# Fitting a helical minibinder to an AbiEii toxin

An arginine on a surface loop, met by both binder helices, is the landmark of this site on the AbiEii nucleotidyltransferase toxin from a Thermosporothrix type IV toxin-antitoxin system. All structures and outcomes here are computed, and none has been checked by experiment.

Target sequence: MARKQKLQASQVELLLDDLAGELLQRGCTSPMKILVIGGAYMLLRMGNRASTGDVDIFPLNFAATFQPDERTRLFQKAIKAVARRHSLQQEWLNDAAFGVVGELLPPALQLELWKVFREILEVYLPPADFMLAMKLFSYRDQDYADVEALTMALQIETREQAQRLLDRYIDRPTQEEYRTPETLDFLFED

Starting binder: MTRKQQLKKEYREVLFELQDLIAFWKMFERAGKATDDDKEQYLAVRNALNQRLDAILEKLKEEQ

Predicted complex (target, then binder):
């Protein structure tokens, strides 16, 4: 049985710094930008989790793993080098969720620059309301505790409020296609 | 686990498969790899998954 790795917030920062070092060592000369989502977002921004199993990201200025470009391949090699150094899973940082929700990122989404590592790795965080919208929309990353923490922080108490939030980020035909109305019905039933 | 809870769990599992299918198809189509036969197969599988979801919702109505 494989053990799930558990990364604390300080470990995530250390690994991202090491990742930046690997990028420089491999000849990266212009900043690579990533958006942190999922459990790592909850760990770093919301504080409701003690650890995360991996670091889920969206690449912001290079191609995703499913259709990689030259910068993607360099990035993946750096991820694997960090993994070997720290005895981690090869995909301790990954963009696997990108295929589910990545094309839904609004071009005008206001992102918070959280930290820059070694002037080469820029790490961004999304607004909390976007994260809740994604968790409500994508059933794949449904975590009741995360949804509860986000709804409490955002003061979203009703199905109508949740629906308005989804409408800000996702058009109704896409919500229908992904069966989001039924997800909201289940989450806000009496 | 109650029958209602079991049905909701099954619903989430089937929904996960549907959402993965749609996401994969959109990436596959955007990459320019999709043939007409691929699209026909995609729609057939998507319809089957939606029918399964609708059937579970019907059973959930019976539990109320």
């Amino acid at each position: 049985m494989a053990r799930k790795q558990k990364l604390q917030a300080s470990q995530v920062e250390l690994l991202l710094d090491d990742l930046a070092g690997e990028l420089l060592q491999r000849g990266c000369t212009s900043p690579m930008k990533i958006l942190v989502i999922g459990g790592a977002y909850m760990l770093l921004r919301m504080g409701n989790r003690a650890s995360t199993g991996d670091v889920d990201i969206f690449p912001l200025n290079f191609a995703a793993t499913f259709q990689p470009d030259e910068r993607t391949r360099l990035f993946q090699k750096a991820i694997k080098a960090v993994a070997r150094r720290h005895s981690l899973q090869q995909e301790w940082l990954n963009d696997a969720a990108f295929g589910v929700v990545g094309e839904l990122l609004p071009p005008a989404l206001q992102l918070e620059l959280w930290k820059v590592f070694r002037e080469i790795l820029e790490v961004y965080l999304p607004p909390a309301d976007f994260m809740l919208a994604m968790k409500l929309f994508s059933y794949r990353d449904q975590d009741y505790a995360d949804v509860e923490a986000l709804t409490m922080a955002l003061q979203i108490e009703t199905r109508e409020q949740a629906q308005r939030l989804l409408d800000r980020y996702i058009d109704r035909p896409t919500q229908e296609e992904y069966r989001t109305p039924e997800t909201l019905d289940f989450l806000f039933e009496d | 686990m109650t029958r209602k809870q079991q049905l909701k769990k099954e619903y989430r599992e089937v929904l996960f498969e549907l959402q993965d299918l749609i996401a994969f198809w959109k990436m596959f189509e955007r990459a320019g790899k999709a043939t007409d036969d691929d699209k026909e197969q995609y729609l057939a599988v998507r319809n089957a998954l939606n029918q399964r979801l609708d059937a579970i919702l019907e059973k959930l109505k019976e539990e109320q």

The binder has 64 residues, and every target residue discussed is numbered above 64. Each variant is made from, and compared with, the parent sequence, meaning the best design so far.

## Variant 1

Does Arg12Phe + Leu15Val + Asp54Pro + Leu57Met reduce binding? Yes, predicted binding falls. Phe12 adds contacts with the target's Thr183 and Phe186, but Val15 no longer reaches Tyr139. Pro54 gives up the salt bridge to the landmark Arg179 and may also distort the second helix.

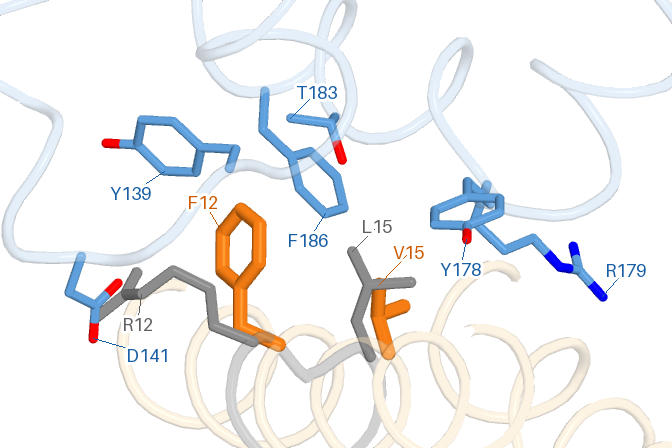
Arg12Phe and Leu15Val near target Tyr139, Arg179 and Phe186, with old side chains gray, new ones orange and target residues blue. Throughout, dashed lines are the polar contacts of just the one model drawn; the text counts only contacts that most of the models share.

## Variant 2

What's the binding verdict on Tyr11Leu + Gln19Leu + Leu57Trp? Unfavorable, with weaker binding predicted. Leu11 loses touch with the target's Glu182 and Phe186, and Trp57 leaves Phe186 while hydrogen bonding to Glu182. Leucine's nonpolar side chain also cannot replace Gln19's hydrogen bonds to the target backbone.

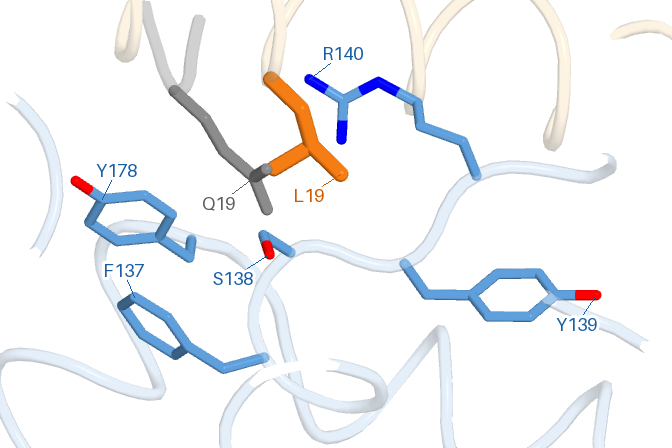
Gln19Leu beside target Phe137, Tyr139, Arg140 and Tyr178.

## Variant 3

Would you expect Lys4Thr + Asp20Glu + Lys26Val + Asp54Leu to destabilise the complex? Yes, the predicted loss is large. No reliable pose emerges, so the new contacts are unknown. Lys26 and Asp54 pair with the target's Glu177 and Arg179 in the parent sequence, and removing both charges is a plausible cause.

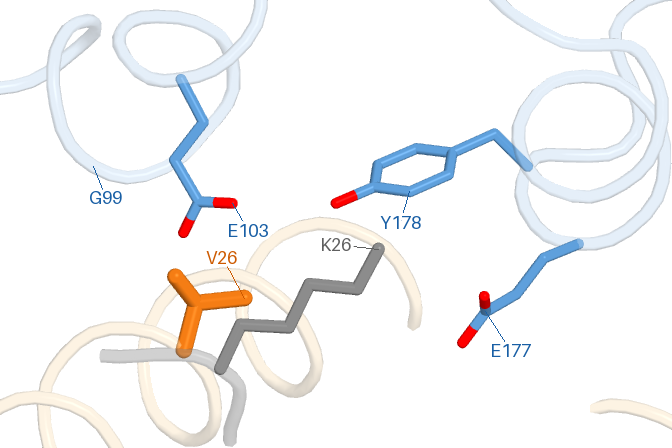
Lys26Val with target Glu103, Glu177 and Tyr178.

## Variant 4

Does Tyr11Val + Leu15Met + Phe16Tyr + Leu53Gln raise, lower or preserve binding? It lowers predicted binding sharply. Val11 loses the target's Glu182, and Met15 shifts from Tyr139 and Arg179 to Thr183 and Phe186. New hydrogen bonds, from Tyr16 to Asp141 and Gln53 to Arg179, apparently cannot offset the altered packing.

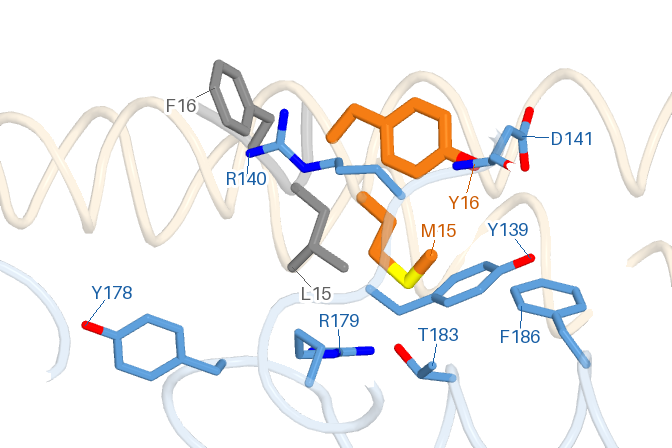
Leu15Met and Phe16Tyr among target Tyr139, Asp141, Arg179 and Phe186.

## Variant 5

Ile22Leu + Met27Val + Arg30Lys + Leu53Trp: keep or toss? Toss; modelled binding is far worse. All four positions retain their target partners, so their contacts do not explain the drop. Nearby, Leu15 loses Tyr139 and Gln19 stops resting against Tyr178, which may reflect a shifted fit.

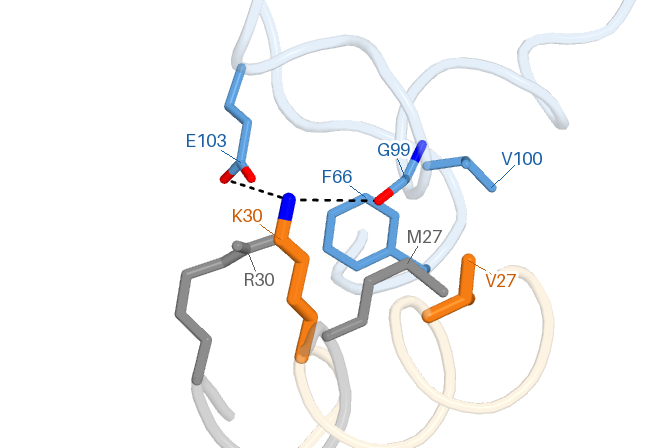
Arg30Lys and Met27Val near target Phe66, Gly99 and Glu103.

## Variant 6

Does Tyr11Phe + Phe16Ile + Gln19Ala + Leu60Ile reduce binding? No, predicted binding holds, though the edits are not carried forward. Phe11, Ile16 and Ile60 keep their predecessors' partners. Ala19 still touches the target's Tyr178 but forfeits glutamine's hydrogen bonds, suggesting that these are dispensable or compensated here.

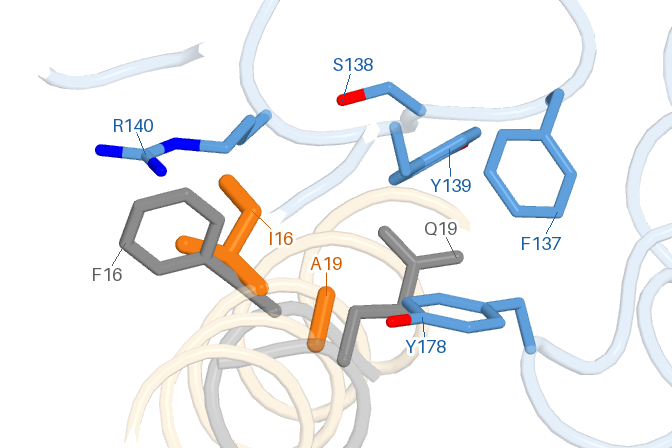
Gln19Ala and Phe16Ile beside target Tyr139, Arg140 and Tyr178.

## Variant 7

What's the binding verdict on Met27Ile + Asp54Gln + Leu57Gln? Strongly unfavorable in the prediction. Ile27 keeps its neighbours, but neutral Gln54 lets go of the target's Arg179, and Gln57 trades packing for a hydrogen bond to Glu182. Arg46 also loses Glu177 and Leu60 loses Phe186, so the second helix seems to loosen broadly.

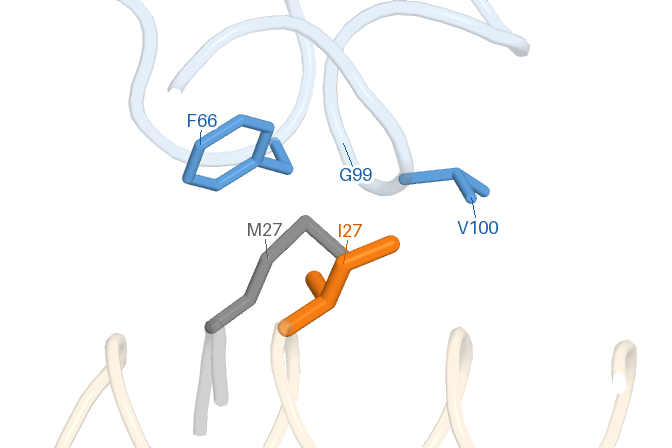
Met27Ile near target Phe66, Gly99 and Val100.

## Variant 8

Would you expect Arg12Gln + Leu18Gly + Met27Leu + Ala31Val to destabilise the complex? Yes, it is predicted to be less stable. Gln12 only grazes the target's Tyr139, Leu27 loses Gly99, and Val31 adds little. Gly18 has no side chain to lay against Arg179 and may weaken the helix.

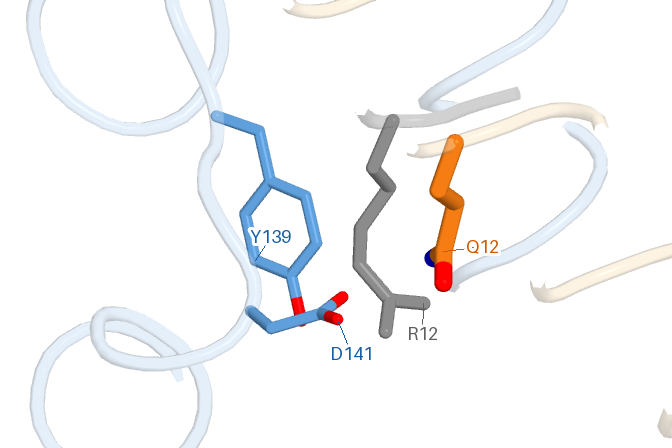
Arg12Gln beside target Tyr139 and Asp141.

## Variant 9

Does Asp20Gln + Tyr42Leu + Leu53Ile raise, lower or preserve binding? It lowers computed binding. Ile53 still meets the target's Arg179, and position 42 loses only a marginal contact with Glu177. The likeliest cost, though not isolated, is Asp20's salt bridge to Arg140.

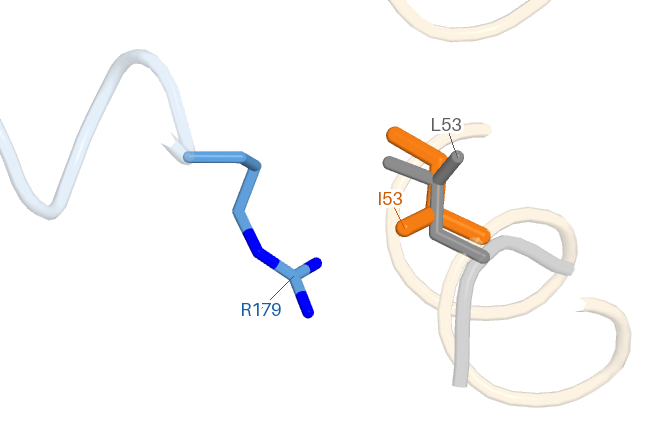
Leu53Ile beside target Arg179.

## Variant 10

Lys8Arg + Phe16Met + Asn50Ser + Leu57Ile: keep or toss? Toss; expected binding worsens. The first three edits preserve contacts with the target's Glu189, Arg140 and Arg179, respectively. Ile57, branched closer to the backbone than leucine, loses Phe186 and only brushes Glu182. Arg46's salt bridge to Glu177 also disappears.

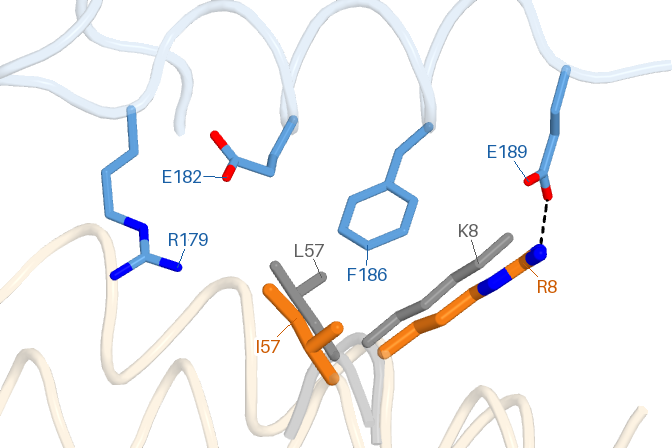
Leu57Ile and Lys8Arg near target Glu182, Phe186 and Glu189.

## Variant 11

Does Gln19Gly + Ile22Val + Arg30Asp + Asp54Tyr reduce binding? Yes, predicted binding drops steeply, and the binder cannot be placed with confidence. Judging from the parent sequence, Asp30 would face a like charge at the target's Glu103, Tyr54 cannot form the salt bridge to Arg179, and Gly19 and Val22 offer Tyr178 less surface.

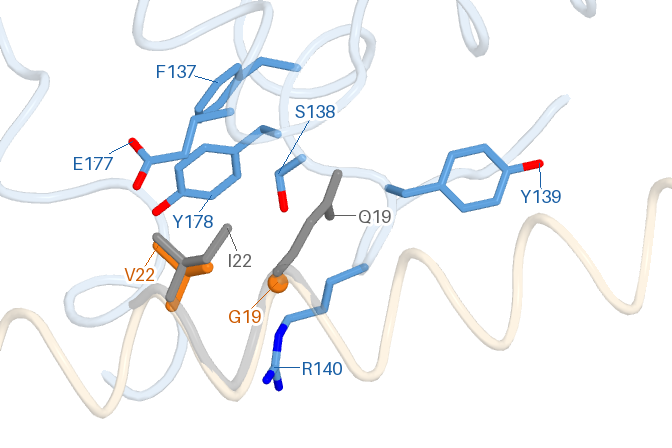
Gln19Gly and Ile22Val, laid onto the parent sequence's pose, near target Tyr139, Glu177 and Tyr178.

## Variant 12

What's the binding verdict on Asp20Tyr + Asn50Trp + Leu60Tyr? Unfavorable, as modelled binding weakens. Trp50 lies against the target's Glu177 and Arg179, and Tyr60 reaches Glu189. These rings seem not to repay the lost polar links from Asp20 to Arg140, Asn50 to Arg179 and Lys8 to Glu189.

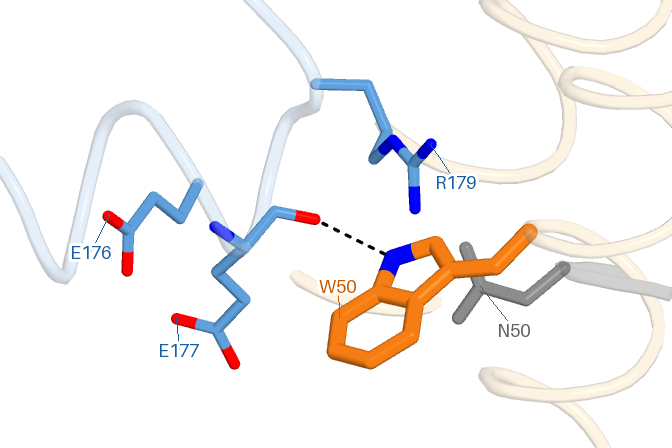
Asn50Trp beside target Glu176, Glu177 and Arg179.

## Variant 13

Would you expect Phe16Gln + Met27Phe + Asp54Gln + Leu60Met to destabilise the complex? Yes, the modelled complex is far less stable. Gln16 and Met60 keep their partners, while Phe27 loses the target's Gly99. Gln54 again fails to hold Arg179, adding to the suspicion that a negative charge matters here.

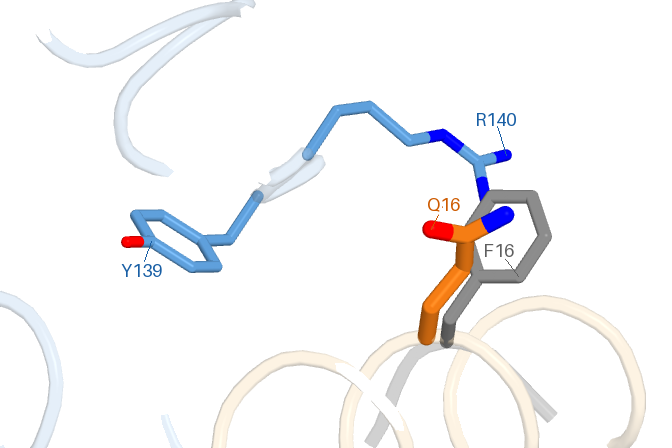
Phe16Gln beside target Tyr139 and Arg140.

## Variant 14

Does Tyr11Phe + Gln19His + Ile22Leu raise, lower or preserve binding? It raises predicted binding, and this variant becomes the parent sequence. His19 sets its ring against the target's Ser138 and Tyr178, keeping hydrogen bonds to the backbone of Tyr139 and Tyr178. A polar ring may suit this spot because it can both pack and bond. Phe11 and Leu22 retain the old contacts, while Lys26 switches from Glu177 to Glu103. No single edit can be credited.

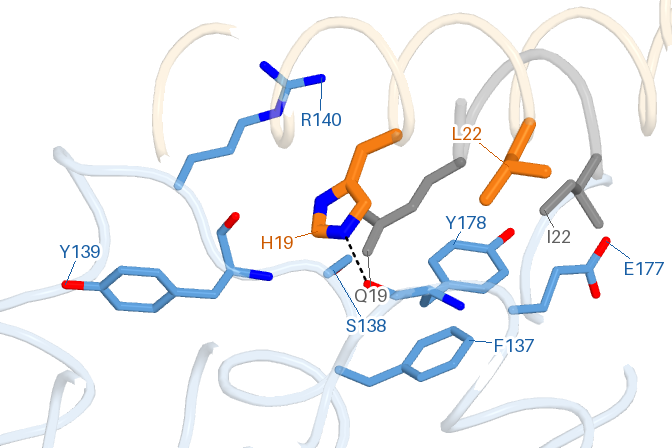
Gln19His and Ile22Leu among target Ser138, Tyr139, Glu177 and Tyr178.

## Variant 15

Leu18Phe + Arg46Val + Leu53Ala: keep or toss? Toss; predicted binding is much weaker. Phe18 gains contact with the target loop from Glu177 to Arg179, but Val46 abandons the salt bridge to Glu177 and Ala53 scarcely reaches Arg179. Extra bulk on the first helix apparently cannot replace the second helix's grip.

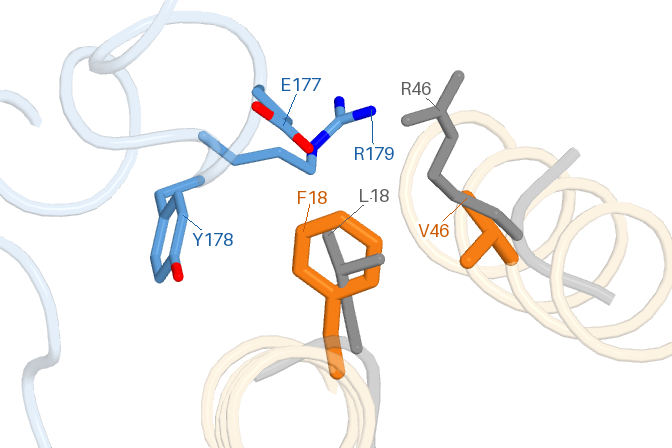
Leu18Phe and Arg46Val around target Glu177, Tyr178 and Arg179.

## Variant 16

Does Arg12Phe + Phe16Ala + Ala23Asn + Arg30Met reduce binding? No, predicted binding increases, and all four edits enter the parent sequence. Phe12 exchanges a salt bridge to the target's Asp141 for broad contact with Tyr139, Asp141, Thr183 and Phe186. Asn23 stays against Val100 and adds a hydrogen bond to Tyr178.

These gains plausibly outweigh the losses: Ala16 keeps only Arg140, and Met30 keeps Phe66 without arginine's bonds to Gly99 and Glu103. Arg12Phe also appears in the weaker-ranked variant 1, so accompanying edits matter.

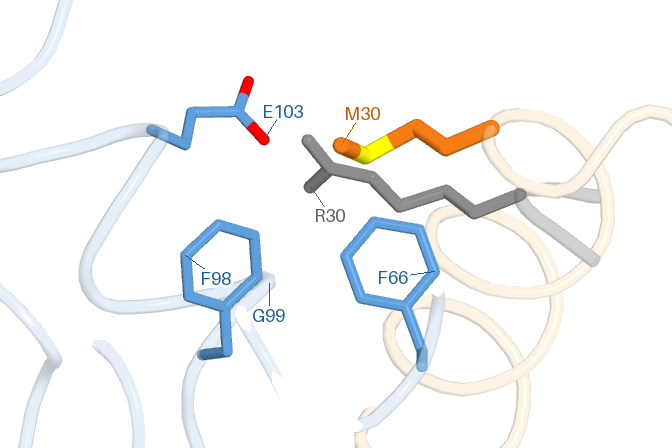
Arg30Met near target Phe66, Phe98, Gly99 and Glu103.

## Variant 17

What's the binding verdict on Lys9Met + Asn23Asp + Arg52Glu? Indifferent, with no real change predicted, so the parent sequence stays. Asp23 loses the target's Val100 but preserves the hydrogen bond to Tyr178. Position 9 only skims Asp141, and position 52 has no lasting partner before or after.

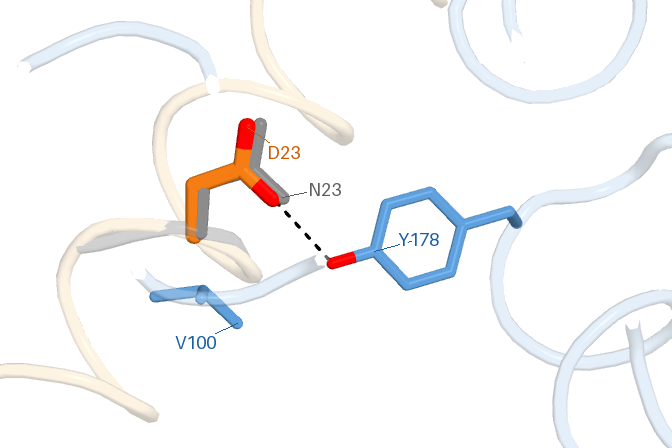
Asn23Asp beside target Val100 and Tyr178.

## Variant 18

Would you expect Leu15Phe + Tyr42Phe + Leu60Lys to destabilise the complex? Yes, computed stability falls. Phe15 adds the target's Thr183, but Phe42 loses a faint contact with Glu177, and Lys8 loses its salt bridge to Glu189. Lys60 still touches Phe186, though its charge may suit that ring poorly.

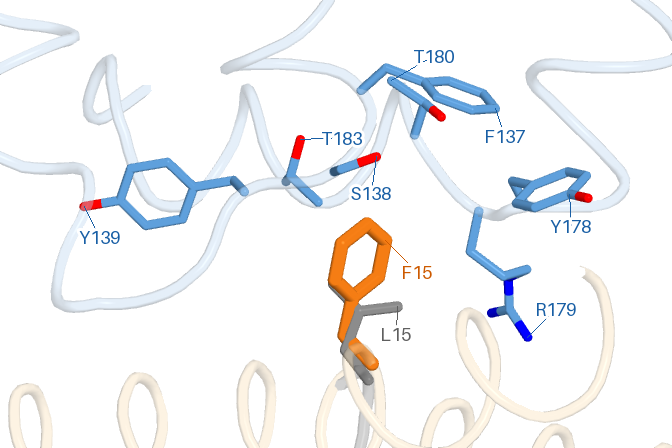
Leu15Phe among target Tyr139, Arg179 and Thr183.

## The resulting design

Variant 16 is the best overall and is predicted to bind far better than the start. It carries Tyr11Phe + Arg12Phe + Phe16Ala + Gln19His + Ile22Leu + Ala23Asn + Arg30Met.

Final binder: MTRKQQLKKEFFEVLAELHDLLNFWKMFEMAGKATDDDKEQYLAVRNALNQRLDAILEKLKEEQ

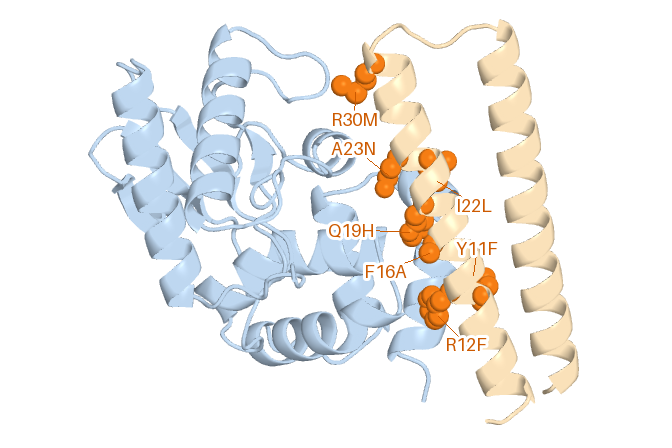
The final complex, with the target pale blue, the binder pale orange and side chains that differ from the start as orange spheres.

## What this target wants

The predictions favor a nonpolar cluster around the target's Phe186, built from binder Phe11, Phe12, Leu57 and Leu60. At the target's Tyr178, they favor side chains that both pack and hydrogen bond, such as His19 and Asn23, alongside Leu22. Flexible, nonpolar Met27 and Met30 cover the target's Phe66.

The target's Arg179 is best served by a mixture, with Leu15 and Leu53 for packing, Asn50 for a hydrogen bond and Asp54 for opposite charge. Further salt bridges join binder Asp20 to Arg140, Arg46 to Glu177, Lys26 to Glu103 and Lys8 to Glu189.

Because edits come in groups, rules for single positions remain inferences. Still, every variant that replaces Leu15, Asp20, Met27, Arg46, Leu53, Asp54 or Leu57 fares worse. The predictions argue against removing the charges at 20, 46 and 54, placing glycine or proline within the helices, or trading the second helix's leucines for polar side chains.